The target was FabZ, the 3-hydroxyacyl-[acyl-carrier-protein] dehydratase from Alphaproteobacteria.

Target sequence: MNEINLDYNQILNLIPHRLPFLLIDKVENLIPDKSAIGIKSVTATEPHFAGHFPNYPVMPGVLIVEAMAQTAGCLVSYTEGYGTKKSSDGKLVYFASIDSAKFRKPVRPGEILNLHIEKLRGRGSLWKFSGYAKVNNQTVAECVFSAMIVDAGK

Starting minibinder: SGVLSEYDMYFFRFYFRLAKEQGDVELARQTAALARRFIMMFGEENEEAQELLKAMEEWIEENS

Modelled complex:
Amino acid sequence: MNEINLDYNQILNLIPHRLPFLLIDKVENLIPDKSAIGIKSVTATEPHFAGHFPNYPVMPGVLIVEAMAQTAGCLVSYTEGYGTKKSSDGKLVYFASIDSAKFRKPVRPGEILNLHIEKLRGRGSLWKFSGYAKVNNQTVAECVFSAMIVDAGK
Amino acid sequence: SGVLSEYDMYFFRFYFRLAKEQGDVELARQTAALARRFIMMFGEENEEAQELLKAMEEWIEENS
């Protein structure tokens, strides 16, 4: 069993995202070049919940997909640096395309997203992923997307 | 299946407004990058979304 768990500080070294748009809290069960599970605690204190439907706040679907992308970025960055690990501050995961997305249930404050990411294929700087998000073991969103790894420090 | 929801649009407007109020160009860039990806996927015929993206990109250019 070669599962790897990443805490928040390790995520900071793997992807360049920072608050308020760094969305994932940790990564669990990372299998290099294969899969990972991102963890996002959805909290009422996130700024975008203030003022928009205060009686019924819902996490924007674009942020669910973004959290999947950040999990994939951790998988790619970890896999790329596996054995020669360096900081990821010069690299970004850039969405090249979204092939499909389906939002099955609203996601609300107080819930915990489990963002299951699987590599479908990838070579060089272009990678394709299948993702699904679960809350209480129920699928709330699905996505298939492609991403590129680019140098951000230029 | 993908149509930009009112929650998605509120998210983009909220963070663009915050970026402008704070003079935070990087926050605006991150917001615009997300908006561009999802508007190209879900909002190509959404005039409100296209206008918001244009406003963000123009503000970023003027303040970079």

All the structures and binding effects come from model predictions, so experiments might tell a different story.

## Variant 1

Let's begin with three swaps in the binder, E6K, Y15M and T31V. Predicted affinity fell sharply. In the starting design, our parent sequence, Glu6 on the first helix rested against the target's Phe53. Binder Tyr15 and Thr31 converged from separate helices on the target's Phe21, with Tyr15 also covering its Pro20. The variant could not be placed reliably, so we cannot say which change hurt.

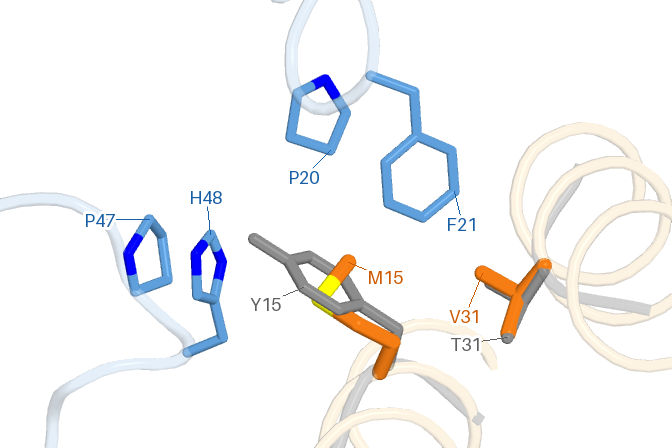
Y15M and T31V are overlaid on the parent pose, with old side chains gray, new ones orange, and target Pro20, Phe21, Pro47 and His48 blue. Throughout, dashed lines are the polar contacts of just the one model drawn; the description keeps to bonds found in a majority of the models.

## Variant 2

With Y15S and L34Y, the modelled interface deteriorated badly. Serine removed the binder ring that had covered target Pro20 and Phe21, while tyrosine added bulk on the second helix where leucine had met target Glu66. Either might have spoiled the fit, but no dependable pose emerged to tell us.

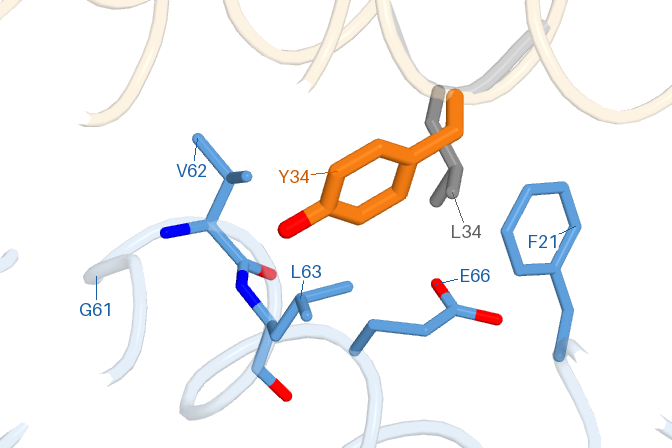
L34Y is superimposed on the parent pose beside target Phe21, Val62, Leu63 and Glu66.

## Variant 3

The combination of E6D, L27F and Q30R was predicted to be deleterious. It shortened the binder's acidic side chain beside target Phe53, and put a ring and a positive charge at two positions facing target Phe21. Crowding, or repulsion from the target's nearby Arg18, was conceivable, although the binding pose was too uncertain to judge.

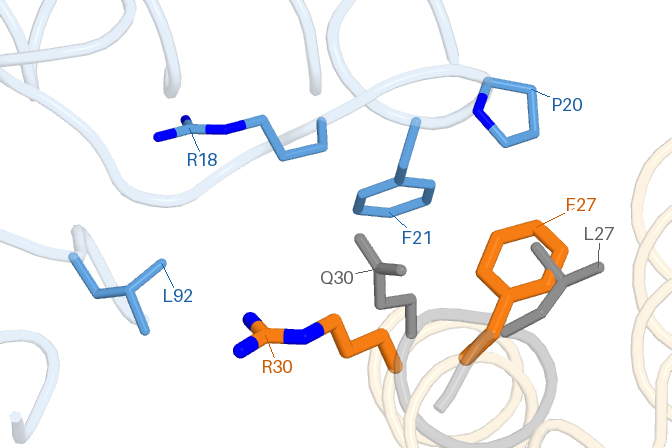
Q30R and L27F appear with target Arg18, Pro20, Phe21 and Leu92.

## Variant 4

Next came Y7N and L18K, both on the first helix, and predicted affinity rose. Binder Tyr7 had leaned on target Phe53 and Val58 and hydrogen-bonded to the backbone of Tyr56. The smaller asparagine engaged that loop differently, bonding to the backbone of Val58 and touching Pro60. Binder position 18 made no lasting contact before or after. That hints at Asn7, but the swaps were never separated, and both entered the parent sequence.

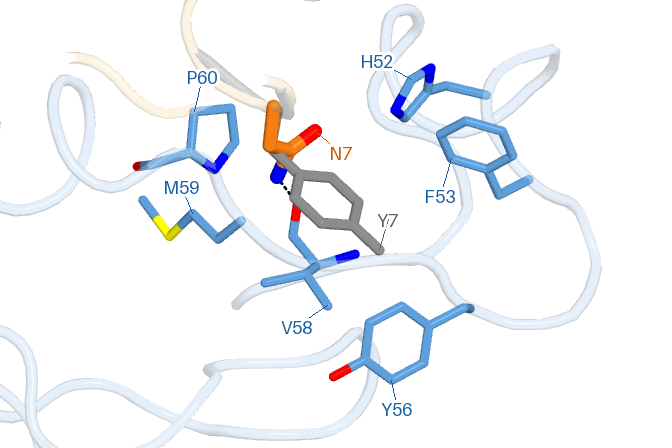
Y7N is shown among target His52, Phe53, Tyr56, Val58 and Pro60.

## Variant 5

Under G2A, Q30M and F42M, the modelled interface improved. In the binder's opening loop, Ala2 reached target Ala101 and Phe103, where glycine had held nothing steadily. On the second helix, Met30 kept glutamine's contact with target Phe21, offering a greasier partner for that ring, and position 42 moved from target Ile98 to Phe103. Binder Asn7 also picked up target His52. Extra nonpolar contact may explain the shared gain, and all three swaps were carried forward.

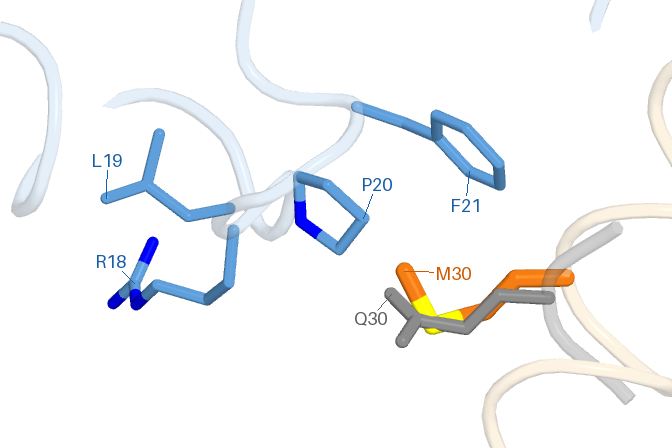
Q30M sits beside target Arg18, Leu19, Pro20 and Phe21.

## Variant 6

Now consider A2G with S5D, a pair predicted to be neutral. Restoring glycine gave up the contacts with target Ala101 and Phe103, while binder position 5 stayed unengaged. Binder Asn7 also lost its bond to target Val58. Those contacts therefore seemed dispensable here, though the parent sequence stayed as it was.

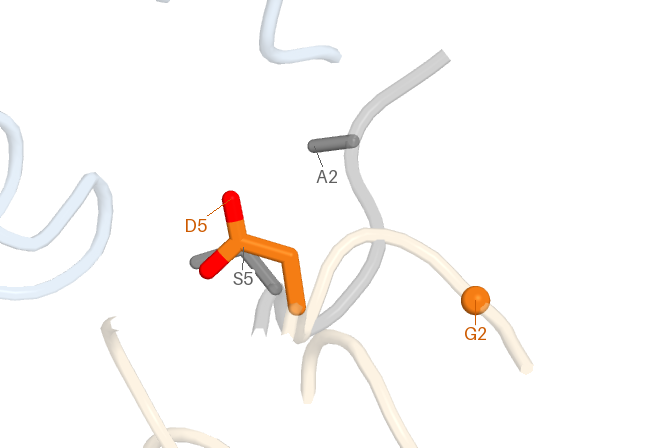
A2G and S5D are shown with the parent binder overlaid on the new pose and no target residue near enough to draw.

## Variant 7

F11V, on its own, left predicted affinity essentially unchanged. From the first helix, Phe11 had reached target Phe21, His48, Pro60 and Leu63, and valine kept all but Phe21. Meanwhile binder Tyr15 gained target Pro47 and a hydrogen bond to His48, and binder Tyr10 gained target Phe53, although Asn7 loosened its hold. Perhaps the neighbours compensated for the smaller hydrophobic side chain. The parent sequence retained Phe11.

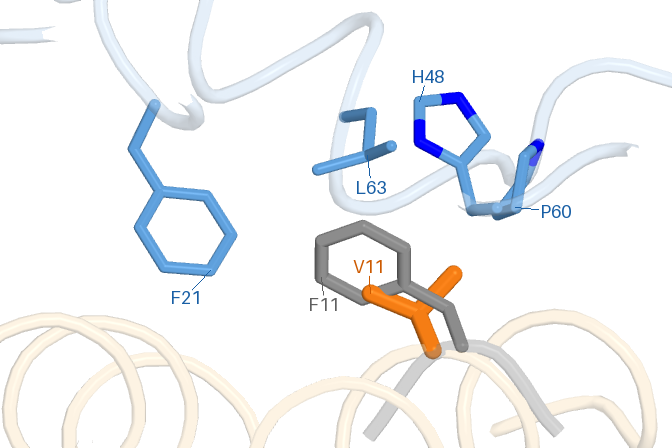
F11V is surrounded by target Phe21, His48, Pro60 and Leu63.

## Variant 8

S1W together with T31I was predicted to be strongly deleterious. The binder's terminal serine had only grazed target Ala101, whereas tryptophan lay against Lys102. Binder Ile31 still met target Phe21, but Tyr15 lost that ring, and binder Tyr10 and Phe11 lost target Gly51 and His48, respectively. The added bulk may have unsettled the first helix's aromatic residues, outweighing new contacts with target Val62 and Phe95.

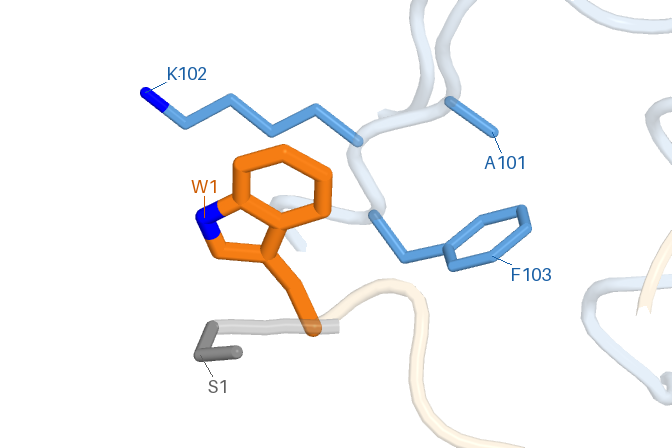
S1W appears near target Ala101, Lys102 and Phe103, with the parent binder superimposed on the new pose.

## Variant 9

What about M41F? The modelled interface neither improved nor deteriorated. On the binder's second helix, the ring preserved methionine's contact with target Ile98 and added Ser97 on the same strand. Binder Asn7 traded its hydrogen bond to target Val58 for one to His52. The strand apparently accepted either hydrophobic side chain, and Met41 stayed.

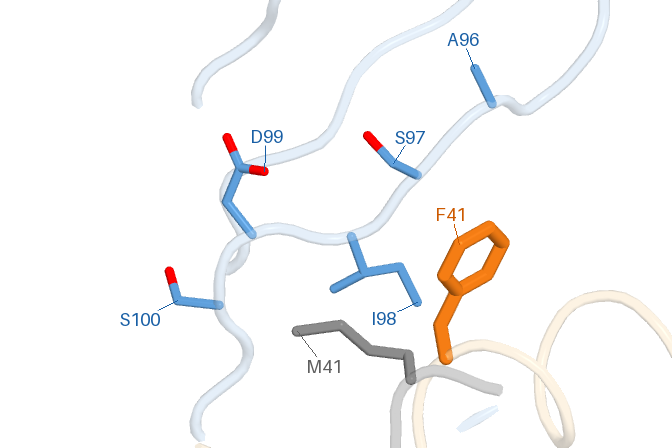
M41F faces the target segment from Ala96 to Ser100.

## Variant 10

With A2S and R37N, predicted affinity fell. Binder Arg37 had formed a salt bridge with target Glu66, but the short, uncharged asparagine touched target Phe95 instead. Binder Ser2 also let go of target Ala101 and Phe103. Remember that variant 6 shed those same contacts without evident cost, which makes the salt bridge the likelier explanation, though R37N was not tested alone.

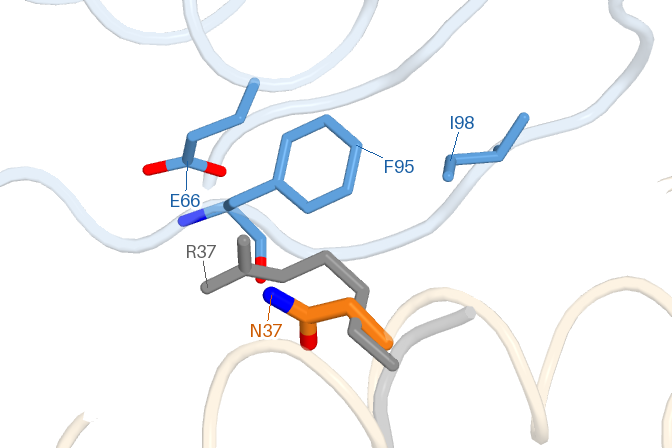
R37N is drawn with target Glu66, Phe95 and Ile98.

## Variant 11

Then came F11Q, L27P and M42V, and the modelled interface deteriorated severely. No trustworthy pose emerged, leaving us only chemistry to reason from. Glutamine made a position polar that had nestled among target Phe21, His48, Pro60 and Leu63. Proline could have distorted the binder's second helix beside target Pro20 and Phe21, and valine shortened the reach toward target Phe103.

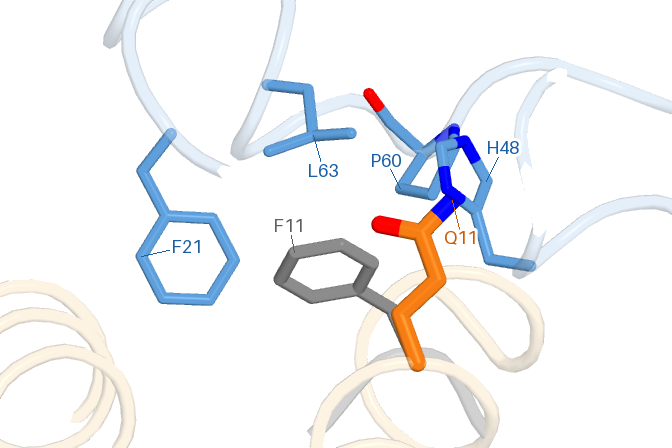
F11Q is overlaid on the parent pose among target Phe21, His48, Pro60 and Leu63.

## Variant 12

The single swap N7H was predicted to be neutral. Binder Asn7 had touched target His52 and Pro60 and bonded to the backbone of Val58. Histidine bonded to His52 instead and extended the packing to Phe53 and Val58. Notice that broader contact brought no clear gain, as if either polar residue suited this loop. Asn7 remained.

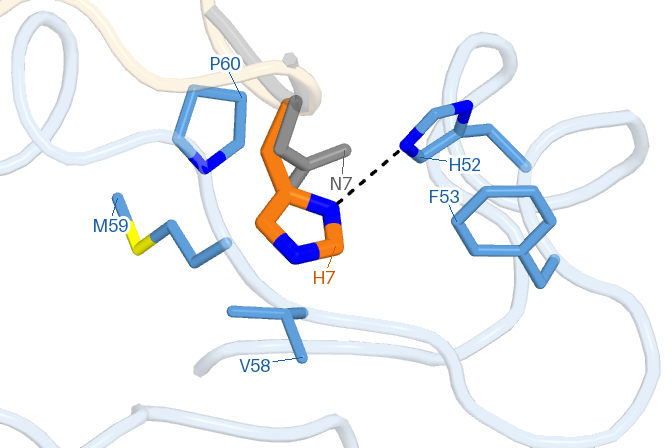
N7H lies alongside target His52, Phe53, Val58 and Pro60.

## Variant 13

F38Y added a hydroxyl on the second helix and was predicted to be beneficial. Binder Phe38 already sat against target Val62, Val65, Glu66 and Ile98. Tyrosine kept those partners, added Phe95, and hydrogen-bonded to both the backbone and side chain of Glu66. Elsewhere, binder Asn7 bonded to target His52, and binder Leu34 and Met42 gained target Phe21 and Val62, respectively. Tyrosine plausibly suited a hydrophobic patch with a polar edge, and it joined the parent sequence.

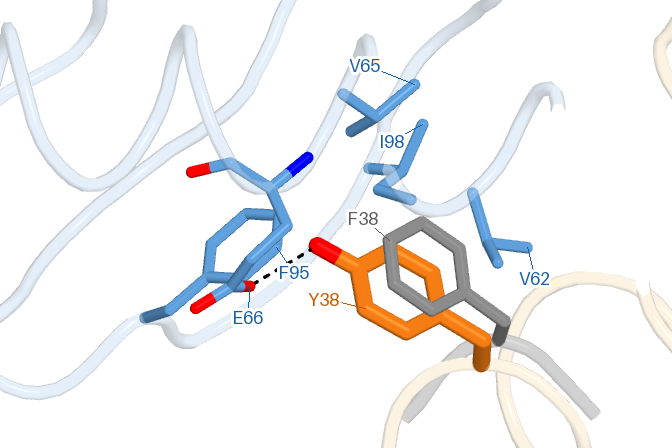
F38Y is framed by target Val62, Val65, Glu66, Phe95 and Ile98.

## Variant 14

When F14S, Y15M and E58K were combined, predicted affinity fell. Binder Phe14 had covered target Pro47 and His48, and serine held neither. Binder Met15 kept target Phe21 but exchanged Pro20 for Pro47. Position 58, on the binder's third helix, had no stable target partner either way. Losing aromatic surface is a reasonable explanation, though we cannot divide the blame.

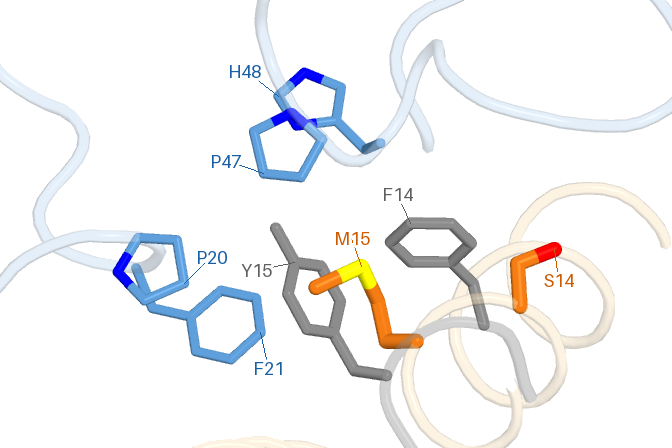
Y15M and F14S appear opposite target Pro20, Phe21, Pro47 and His48.

## Variant 15

D8N turned an acid into an amide, and predicted affinity fell steeply. Binder Asp8 had hydrogen-bonded to the backbone of Gly61 and Val62, at the start of a target helix. Asparagine kept only the Val62 bond and touched target Pro60, and the binder shifted. Why might so small a change matter? The exposed backbone NH groups at a helix's beginning favour a negative charge, so the carboxylate probably served as an anchor.

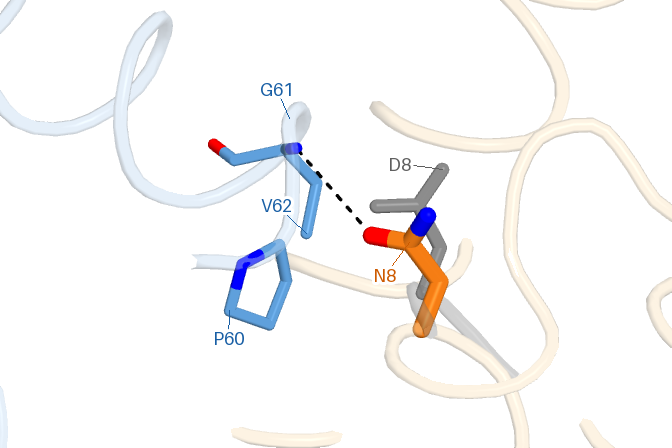
D8N is shown next to target Pro60, Gly61 and Val62.

## Variant 16

With F14I and L34N, the modelled interface deteriorated greatly. Binder Ile14 merely brushed target Pro47, where the ring had covered both Pro47 and His48. Binder Leu34 had rested on target Phe21 and Glu66, but polar asparagine made only glancing contacts. The pose moved too, suggesting that thinner packing on both helices left the binder poorly seated.

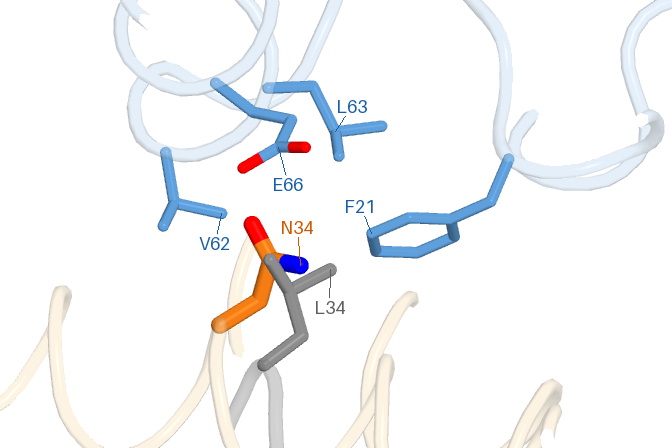
L34N is seen with target Phe21, Val62, Leu63 and Glu66.

## What the predictions favoured

The best design was variant 13, carrying G2A, Y7N, L18K, Q30M, F38Y and F42M. Its interface was confidently modelled, and its predicted affinity was far above that of the starting design.

Final sequence: SAVLSENDMYFFRFYFRKAKEQGDVELARMTAALARRYIMMMGEENEEAQELLKAMEEWIEENS

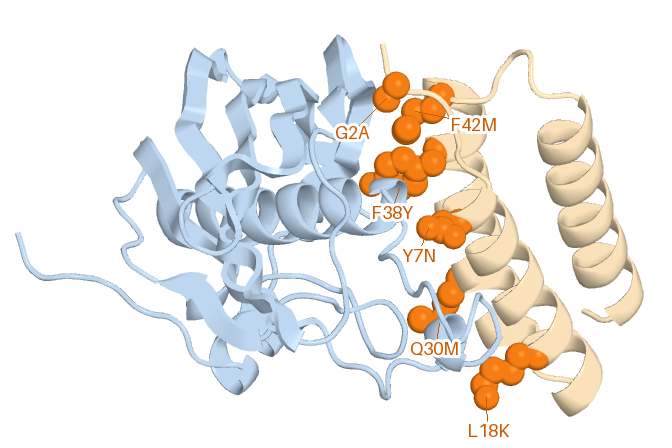
The final complex shows the target in pale blue and the binder in pale orange, with side chains changed from the start as orange spheres.

So what did this target want from a binder? On the first helix, the predictions favoured aspartate at position 8, facing the backbone of target Gly61 and Val62. They also favoured aromatic residues at 14 and 15, against the target's Pro47, His48, Pro20 and Phe21, although that evidence came from combined swaps. Binder position 7 accepted asparagine or histidine for hydrogen bonding, and position 11 accepted hydrophobic phenylalanine or valine.

On the second helix, the clearest preference was tyrosine at 38, pairing hydrophobic packing with hydrogen bonds to target Glu66. Less directly, the predictions supported arginine at 37 for that same glutamate, and leucines at 27 and 34 with methionine at 30 around target Phe21. Hydrophobic residues at binder positions 41 and 42 covered the target's strands.

Above all, the predictions argued against neutralising binder Asp8. They also disfavoured combinations that stripped the rings from 14 and 15, removed Arg37, replaced the leucines at 27 or 34, or added bulk at 1 and 31.